# Side-chain edits in a minibinder against NirD

The surface that this binder covered on NirD, the small subunit of nitrite reductase from Actinomycetes, was built mostly from loops. A proline, a phenylalanine, a methionine and a tyrosine gave it a hydrophobic patch, accompanied by an arginine, a lysine and several acidic residues.

Target sequence: MGGTVVEIASADGWTPVCRLDDLIPGRGVAALVDGAQVAVFRGLGDEVYAVGNLDPFSGAYVISRGIVGSRGGVPMVMSPMYKEAFDLRTGLCLDADDEAVALPVYQVRVQTAVAAEVG

Starting minibinder, 92 residues: SLIKELKEVLEENGVDLKKVKEYYKEGKGYDKEVGKEIKKRFPHLIKPQAFGTARFIKRILKALEENEGNEEIVEEMNKEALEHILKALKQQ

Folding the sequences together gives this model.
């Protein structure tokens, strides 16, 4: 039953990036979509999120290695470098005091393999 | 030690660590004032990186307080980040 695919909205429609079964709940992977590094996460409730992989505070492409959690009911990822937390739905940094600092957010969908048969 | 190296890089570039610790103790205005100082002294860092550096230094100061000044324990807890920040600060 591993026929469920995670896809990210791209210039050409939807880019398959991994199977849902490849995502460990609470963990992320990095993928390339239109030349951008995207961090893709599976939440503990099986929601899937996609945000930019570049940590703007450290300048490192490490968000996919981050710690997934919740802060006041808000799903978030904490960068492994300087530990800033980002809202997984909006990309906004939850710890910044000044101007809004955010990861780009990507539209993601989960498709059953039956759609892949159309190819 | 990586924490000693961090102190040295900051001081060599004109950051007054006594003043940084004073802002830390006050708890008000640290991010803004230390972030601006880091940006000034390390102009190759863009603004989010400079402010992230200031906030990371704050986390190190807090970890040292929580661990009775034991730099070895704090270094182990933060080794990858310390290695990264030193590399970033030393770029020309």
């Amino acid at each position: 039953m591993g026929g469920t695919v995670v896809e990210i909205a791209s210039a050409d429609g939807w880019t398959p990036v991994c199977r849902l079964d490849d995502l460990i709940p609470g963990r992320g992977v990095a993928a390339l979509v239109d030349g951008a590094q995207v961090a893709v996460f599976r939440g503990l409730g099986d929601e899937v999120y996609a945000v930019g992989n570049l940590d703007p505070f450290s300048g490192a492409y490490v968000i996919s290695r981050g710690i997934v959690g919740s802060r006041g009911g808000v799903p978030m990822v904490m960068s492994p470098m300087y530990k800033e937390a980002f809202d997984l739905r909006t990309g906004l940094c939850l710890d910044a005091d000044d101007e809004a600092v955010a990861l780009p957010v990507y539209q993601v969908r989960v498709q059953t393999a039956v759609a892949a048969e159309v190819g | 030690s990586l924490i000693k190296e961090l102190k040295e890089v900051l001081e060599e570039n004109g950051v007054d660590l006594k003043k940084v610790k004073e802002y830390y103790k006050e708890g008000k205005g640290y991010d803004k004032e230390v972030g601006k100082e880091i940006k000034k002294r390390f102009p190759h860092l863009i603004k989010p990186q400079a402010f992230g550096t200031a906030r990371f230094i704050k986390r190190i100061l807090k970890a040292l307080e929580e661990n009775e000044g034991n730099e070895e324990i704090v270094e182990e807890m933060n080794k990858e980040a310390l290695e990264h920040i030193l590399k970033a600060l030393k770029q020309q």

Structures and outcomes alike were computed, not measured, with changes in binding reflecting how a model rated each variant's interface.

The starting binder engaged the target mainly through helices 4 and 5. From helix 4, Pro48 rested on target Pro56, Phe56 on target Tyr82 and Arg59 on target Lys83, while Lys47 and Arg55 formed salt bridges with target Glu99 and Glu84, respectively. From helix 5, Glu80, Ala81, His84 and Ile85 between them covered target Met81 and Tyr82. Each variant was made from, and compared with, the incumbent, meaning the best design up to that point.

## 1. Arg59Glu

Arg59Glu made the binder far less likely to bind, by the model. The arginine had lain against target Lys83, and with glutamate the complex could not be placed reliably. An acid beside a lysine looks attractive on paper, but this part of the target also carried Glu84 and Asp95, which may have made negative charge unwelcome. The starting design remained the incumbent.

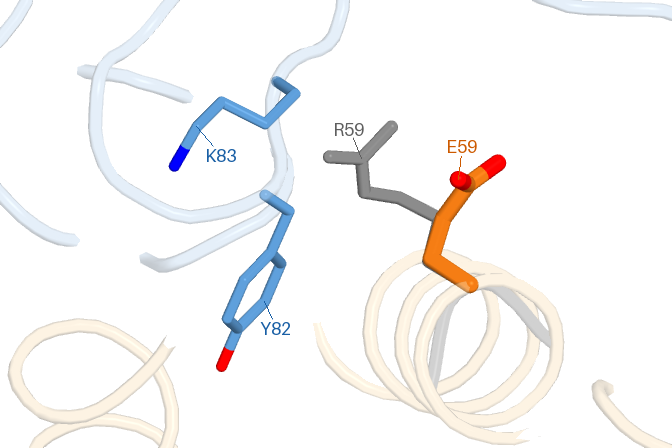
Arg59Glu laid onto the earlier design's pose near target Tyr82 and Lys83, with the old side chain gray, the new one orange and target residues blue. Dashes in these pictures mark polar contacts in a single prediction; the text goes by what most predictions agree on, which may be fewer bonds.

## 2. Glu80Phe

With Glu80Phe, the modelled interface deteriorated sharply. The glutamate, on helix 5, had formed a salt bridge with target Arg65 while leaning on target Met81. Phenylalanine could in principle suit the methionine, but it cannot replace the charge pairing. No dependable pose emerged, and the edit was dropped.

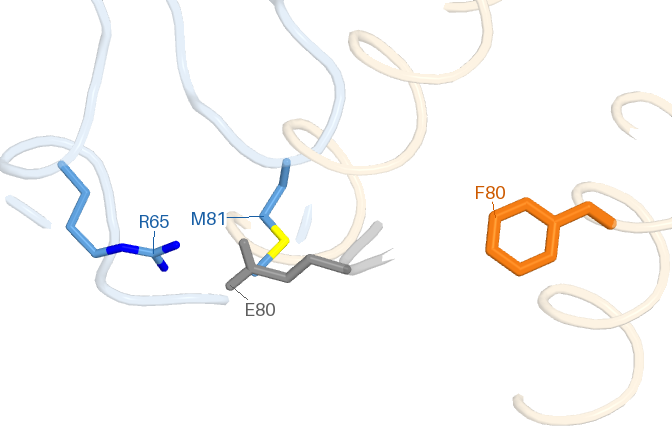
Glu80Phe superimposed on the earlier pose, with target Arg65 and Met81.

## 3. Ile85Phe

Ile85Phe ranked far below the incumbent. The isoleucine had sat against target Tyr82, and although a phenylalanine might have stacked with that ring, the model found no convincing arrangement for the complex. A plausible reading was that helix 5 had no room here for a larger side chain.

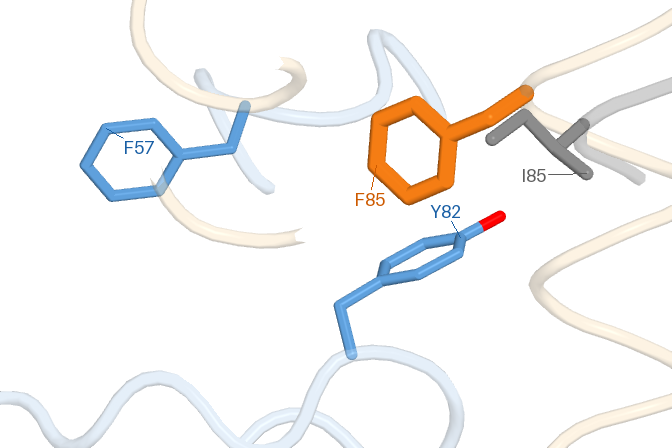
Ile85Phe beside target Phe57 and Tyr82.

## 4. Arg55Tyr

Predicted affinity decreased steeply with Arg55Tyr. Besides its salt bridge to target Glu84, the arginine had lain along target Asp95 and donated a hydrogen bond to its backbone. Tyrosine has neither the charge nor the flexible reach for those interactions, which probably explained why the binding mode became uncertain.

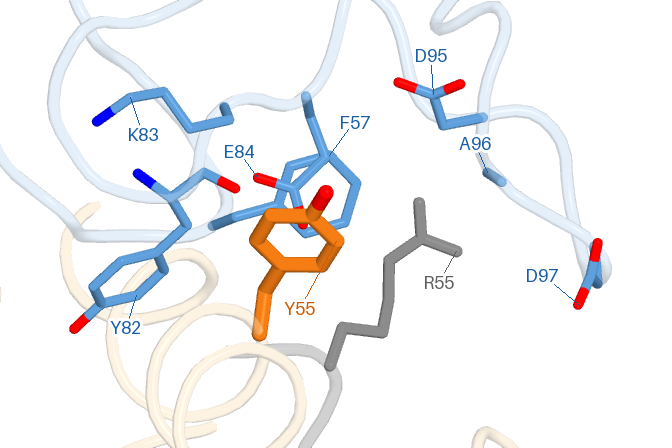
Arg55Tyr laid onto the earlier pose, among target residues including Tyr82, Glu84 and Asp95.

## 5. Glu80Pro

Glu80Pro left the modelled interaction much weaker, with no trustworthy pose. The edit removed the carboxylate that had paired with target Arg65. Proline also lacks the amide hydrogen needed for helical hydrogen bonding, so it may have distorted helix 5 next to target Met81, although phenylalanine had fared badly without that handicap.

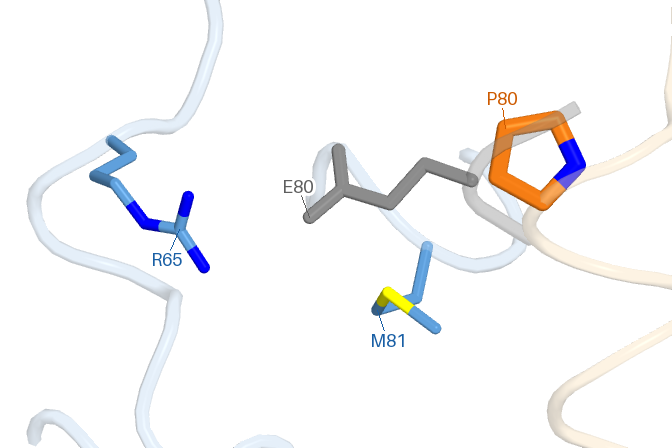
Glu80Pro with target Arg65 and Met81.

## 6. Arg55Glu

The Arg55Glu variant was much less likely to bind, by the model. The charge reversal put an acid where the arginine had met target Glu84 and Asp95, presumably turning attraction into repulsion, though the pose was too uncertain to show it. Together with the tyrosine result, this suggested a need for positive charge here.

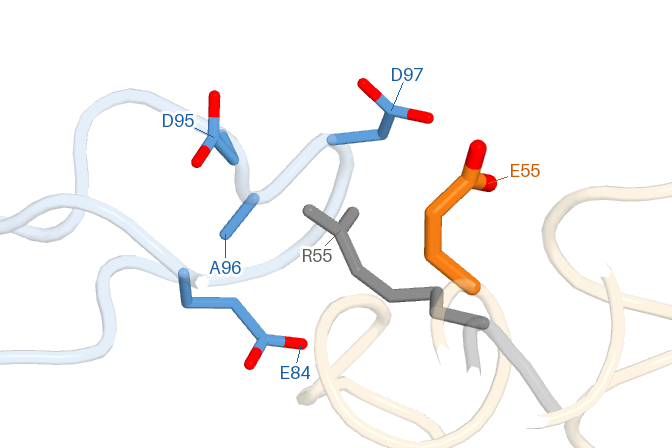
Arg55Glu superimposed on the earlier pose, near target Glu84, Asp95, Ala96 and Asp97.

## 7. Glu80Lys

Glu80Lys ranked far lower than the incumbent. Lysine kept an aliphatic stem that might have lain on target Met81, but brought a positive charge toward target Arg65, and the binder had no well-defined placement. Aromatic, cyclic and basic replacements had all lost heavily, pointing to the missing salt bridge as their common cost.

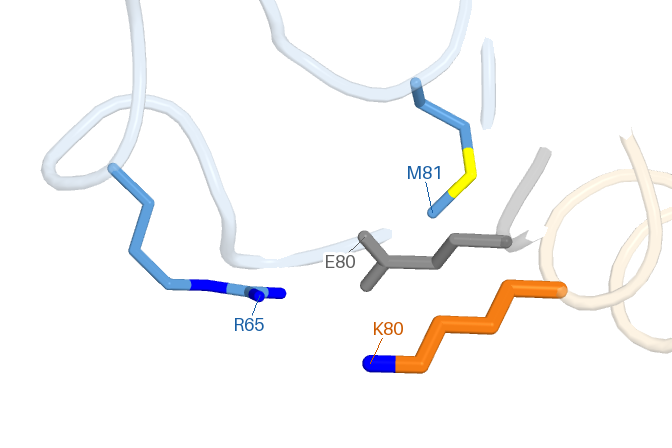
Glu80Lys alongside target Arg65 and Met81.

## 8. Ala81Asn

The modelled interface deteriorated greatly with Ala81Asn. The alanine's methyl group had been tucked against target Met81, and the variant gave no reliable pose to compare. Asparagine is both larger and more polar, so it may have crowded the methionine or buried an amide without hydrogen-bonding partners.

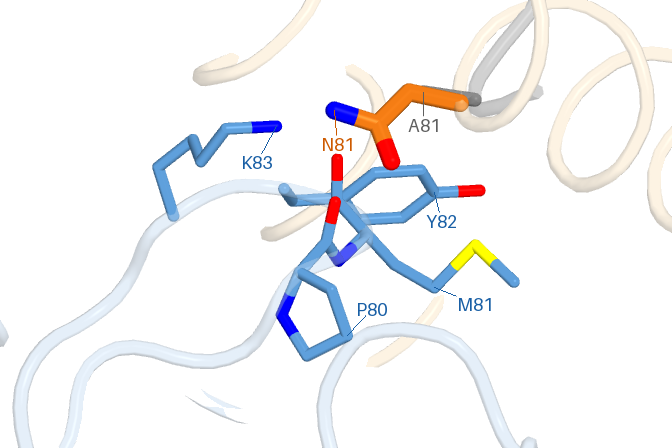
Ala81Asn laid onto the earlier pose, beside target Pro80, Met81, Tyr82 and Lys83.

## 9. Arg59Phe

Arg59Phe decreased predicted affinity, though less severely than glutamate had at this position. The arginine's contact with target Lys83 again gave way to an unsettled pose. That a neutral ring also lost ground suggested that arginine's reach or polar tip was useful in itself. The starting design was still the incumbent.

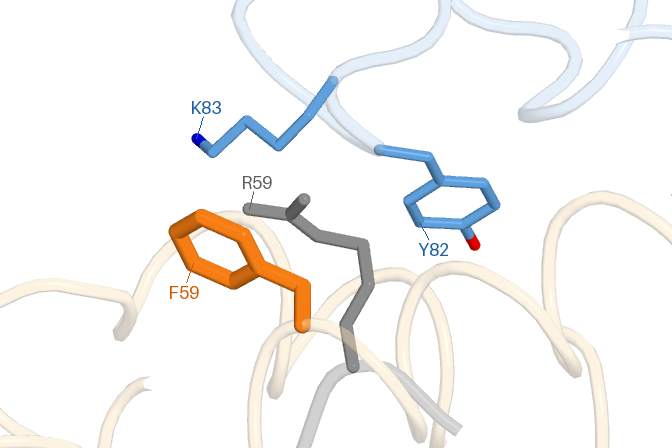
Arg59Phe next to target Tyr82 and Lys83.

## 10. Ile85Ala

With Ile85Ala, the modelled interaction became much stronger. Alanine rested on target Tyr82 just as isoleucine had, so a change of partner did not account for the gain. Given the poor showing of phenylalanine, size was the likeliest explanation: a methyl group may have let helix 5 settle more comfortably over the tyrosine. This variant became the incumbent.

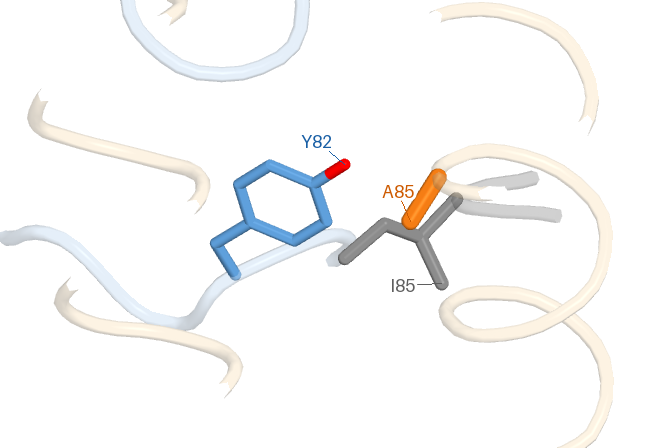
Ile85Ala with target Tyr82.

## 11. Ala88Val

Ala88Val, added to Ile85Ala, ranked higher. A turn further along helix 5, the alanine had made no consistent contact with the target, whereas valine just grazed target Ser58. The extra methyl groups may have filled a little space at the rim, though so light a contact was thin evidence. The edit was carried forward.

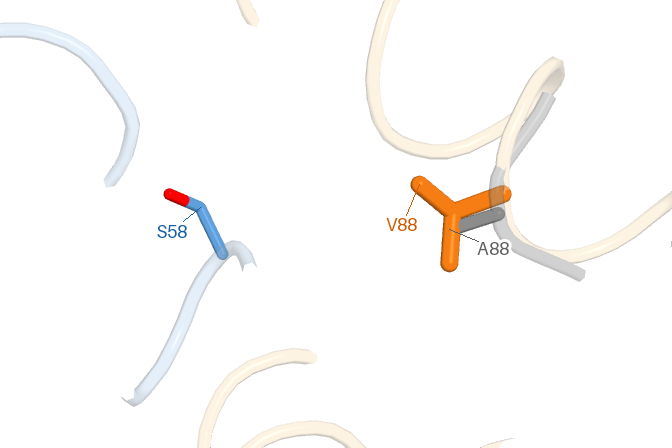
Ala88Val near target Ser58.

## 12. Ile46Thr

Predicted affinity increased with Ile46Thr. In this binder loop, isoleucine had lacked any lasting target contact, while threonine brushed target Pro56. Elsewhere, binder Arg55 lost its hydrogen bond to the backbone of target Asp95, so that bond appeared dispensable. The contacts did not readily explain the gain; perhaps a smaller, polar residue suited the loop. The edit joined Ile85Ala/Ala88Val in the incumbent.

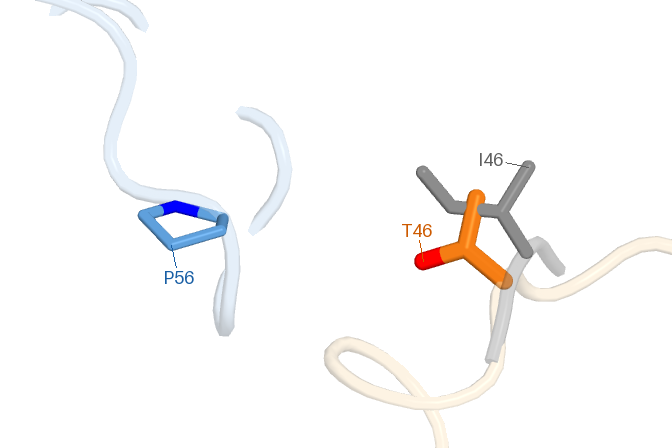
Ile46Thr beside target Pro56.

## 13. Phe51Leu

Phe51Leu left the ranking essentially unchanged. The phenylalanine, on helix 4, had not engaged the target consistently, while leucine settled against target Phe57. An added hydrophobic contact was thus not enough to improve the modelled interface, and the incumbent kept its phenylalanine.

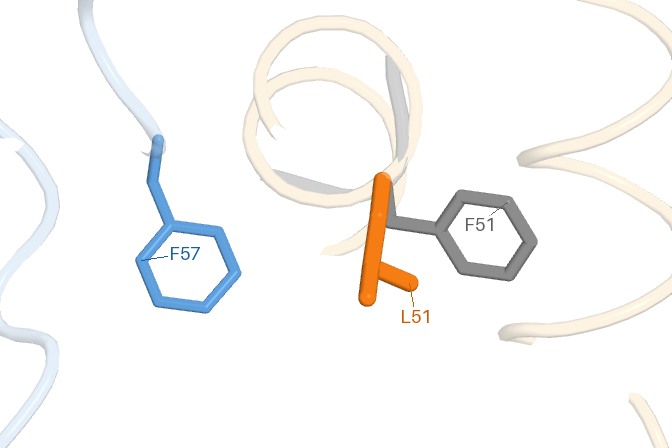
Phe51Leu with target Phe57.

## 14. Leu86Ile

The Leu86Ile variant was about as likely to bind as the incumbent, by the model. Neither side chain maintained contact with the target, despite lying next to binder Ala85 on helix 5. Exchanging similar hydrophobic residues away from the contact face would be expected to matter little, and the edit was not kept.

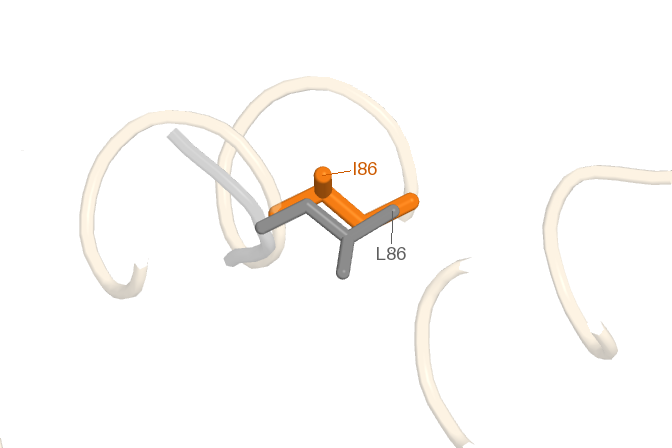
Leu86Ile, with no target residue close enough to be drawn.

## 15. His84Phe

His84Phe weakened the modelled interaction. In the incumbent, the histidine hydrogen-bonded to the backbone of target Ser58 and lay against target Ser58, Met81 and Tyr82. Phenylalanine spread over target Ser58, Gly59, Ala60 and Met81, but gave up the hydrogen bond and the tyrosine contact. Binder Gln49 picked up a bond to the same serine backbone, apparently without making good the loss. The histidine stayed.

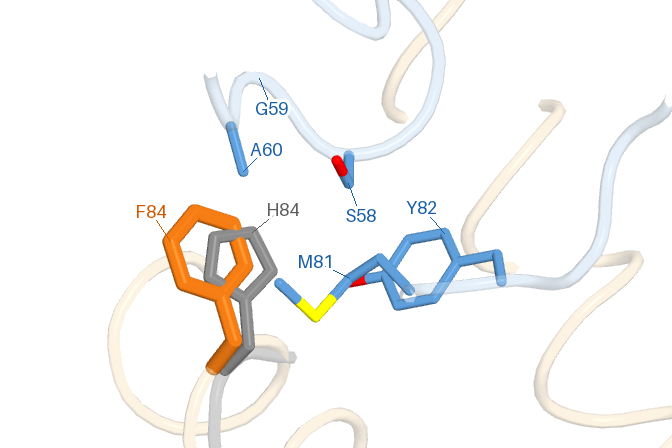
His84Phe among target Ser58, Gly59, Ala60, Met81 and Tyr82.

## 16. Phe56Glu

Phe56Glu caused a large decrease in predicted affinity. Glutamate still reached target Tyr82 from helix 4, as the phenylalanine had, but the chemistry of the contact was very different. The edit removed an aromatic partner for the tyrosine and probably added the cost of drawing a carboxylate away from water.

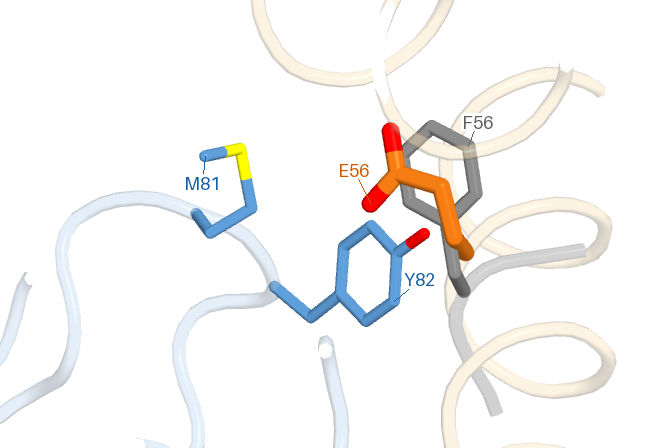
Phe56Glu beside target Met81 and Tyr82.

## 17. Phe56Ile

Phe56Ile also ranked far below the incumbent. Isoleucine preserved both the contact with target Tyr82 and the nonpolar character of the position, so hydrophobicity alone seemed insufficient. The two replacements were most simply explained by a need for the size and flat face of the phenylalanine ring, which the incumbent retained.

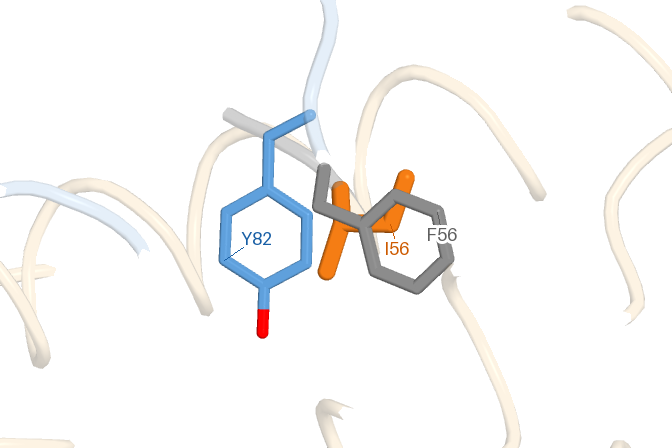
Phe56Ile with target Tyr82.

## 18. His84Met

With His84Met, the modelled interface deteriorated severely. Methionine held on to target Met81 alone, losing the contacts with target Ser58 and Tyr82 along with the backbone hydrogen bond. Since phenylalanine had cost less, histidine probably contributed in two ways: a ring that spanned two target loops, and a nitrogen that bonded to one of them. The incumbent was unchanged.

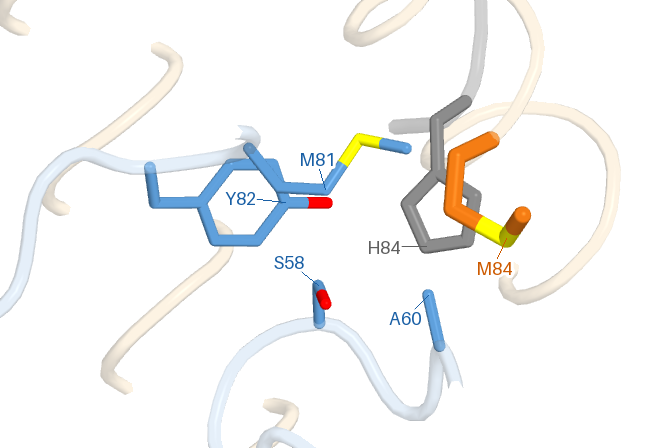
His84Met among target Ser58, Ala60, Met81 and Tyr82.

## The best design and what the target favored

The best design was variant 12, carrying Ile46Thr/Ile85Ala/Ala88Val. It ranked far above the start, and its interface was predicted with confidence.

Final sequence: SLIKELKEVLEENGVDLKKVKEYYKEGKGYDKEVGKEIKKRFPHLTKPQAFGTARFIKRILKALEENEGNEEIVEEMNKEALEHALKVLKQQ

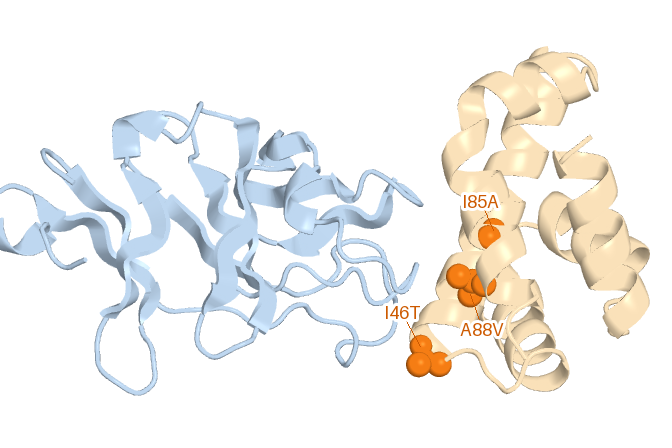
The whole final complex, with the target pale blue, the binder pale orange and the side chains that differ from the start shown as orange spheres.

The predictions favored a close fit around target Met81 and Tyr82. On the binder, that meant a phenylalanine at position 56 against the tyrosine, alanines at 81 and 85 where space appeared tight, and a histidine at 84 that touched both target residues while hydrogen-bonding to the backbone of target Ser58. Binder Pro48 covered target Pro56 and Phe57, although no variant tested it.

Around that core, the model preferred an acid at binder position 80 for target Arg65 and an arginine at 55 for target Glu84. It also preferred an arginine at 59, which in the final design lay along target Lys83 and bonded to the backbone of target Tyr82. At the rim, binder Val88 and Thr46 were favored despite their faint contacts, while the edits at 51 and 86 made no appreciable difference.

The predictions argued against removing or reversing the charges at binder positions 55, 59 and 80, placing larger side chains at 81 or 85, and giving up the ring at 56 or the hydrogen-bonding ring at 84. Merely touching the same target residue was a poor guide: at both 56 and 85, side chains that kept the contact with target Tyr82 differed greatly in predicted affinity.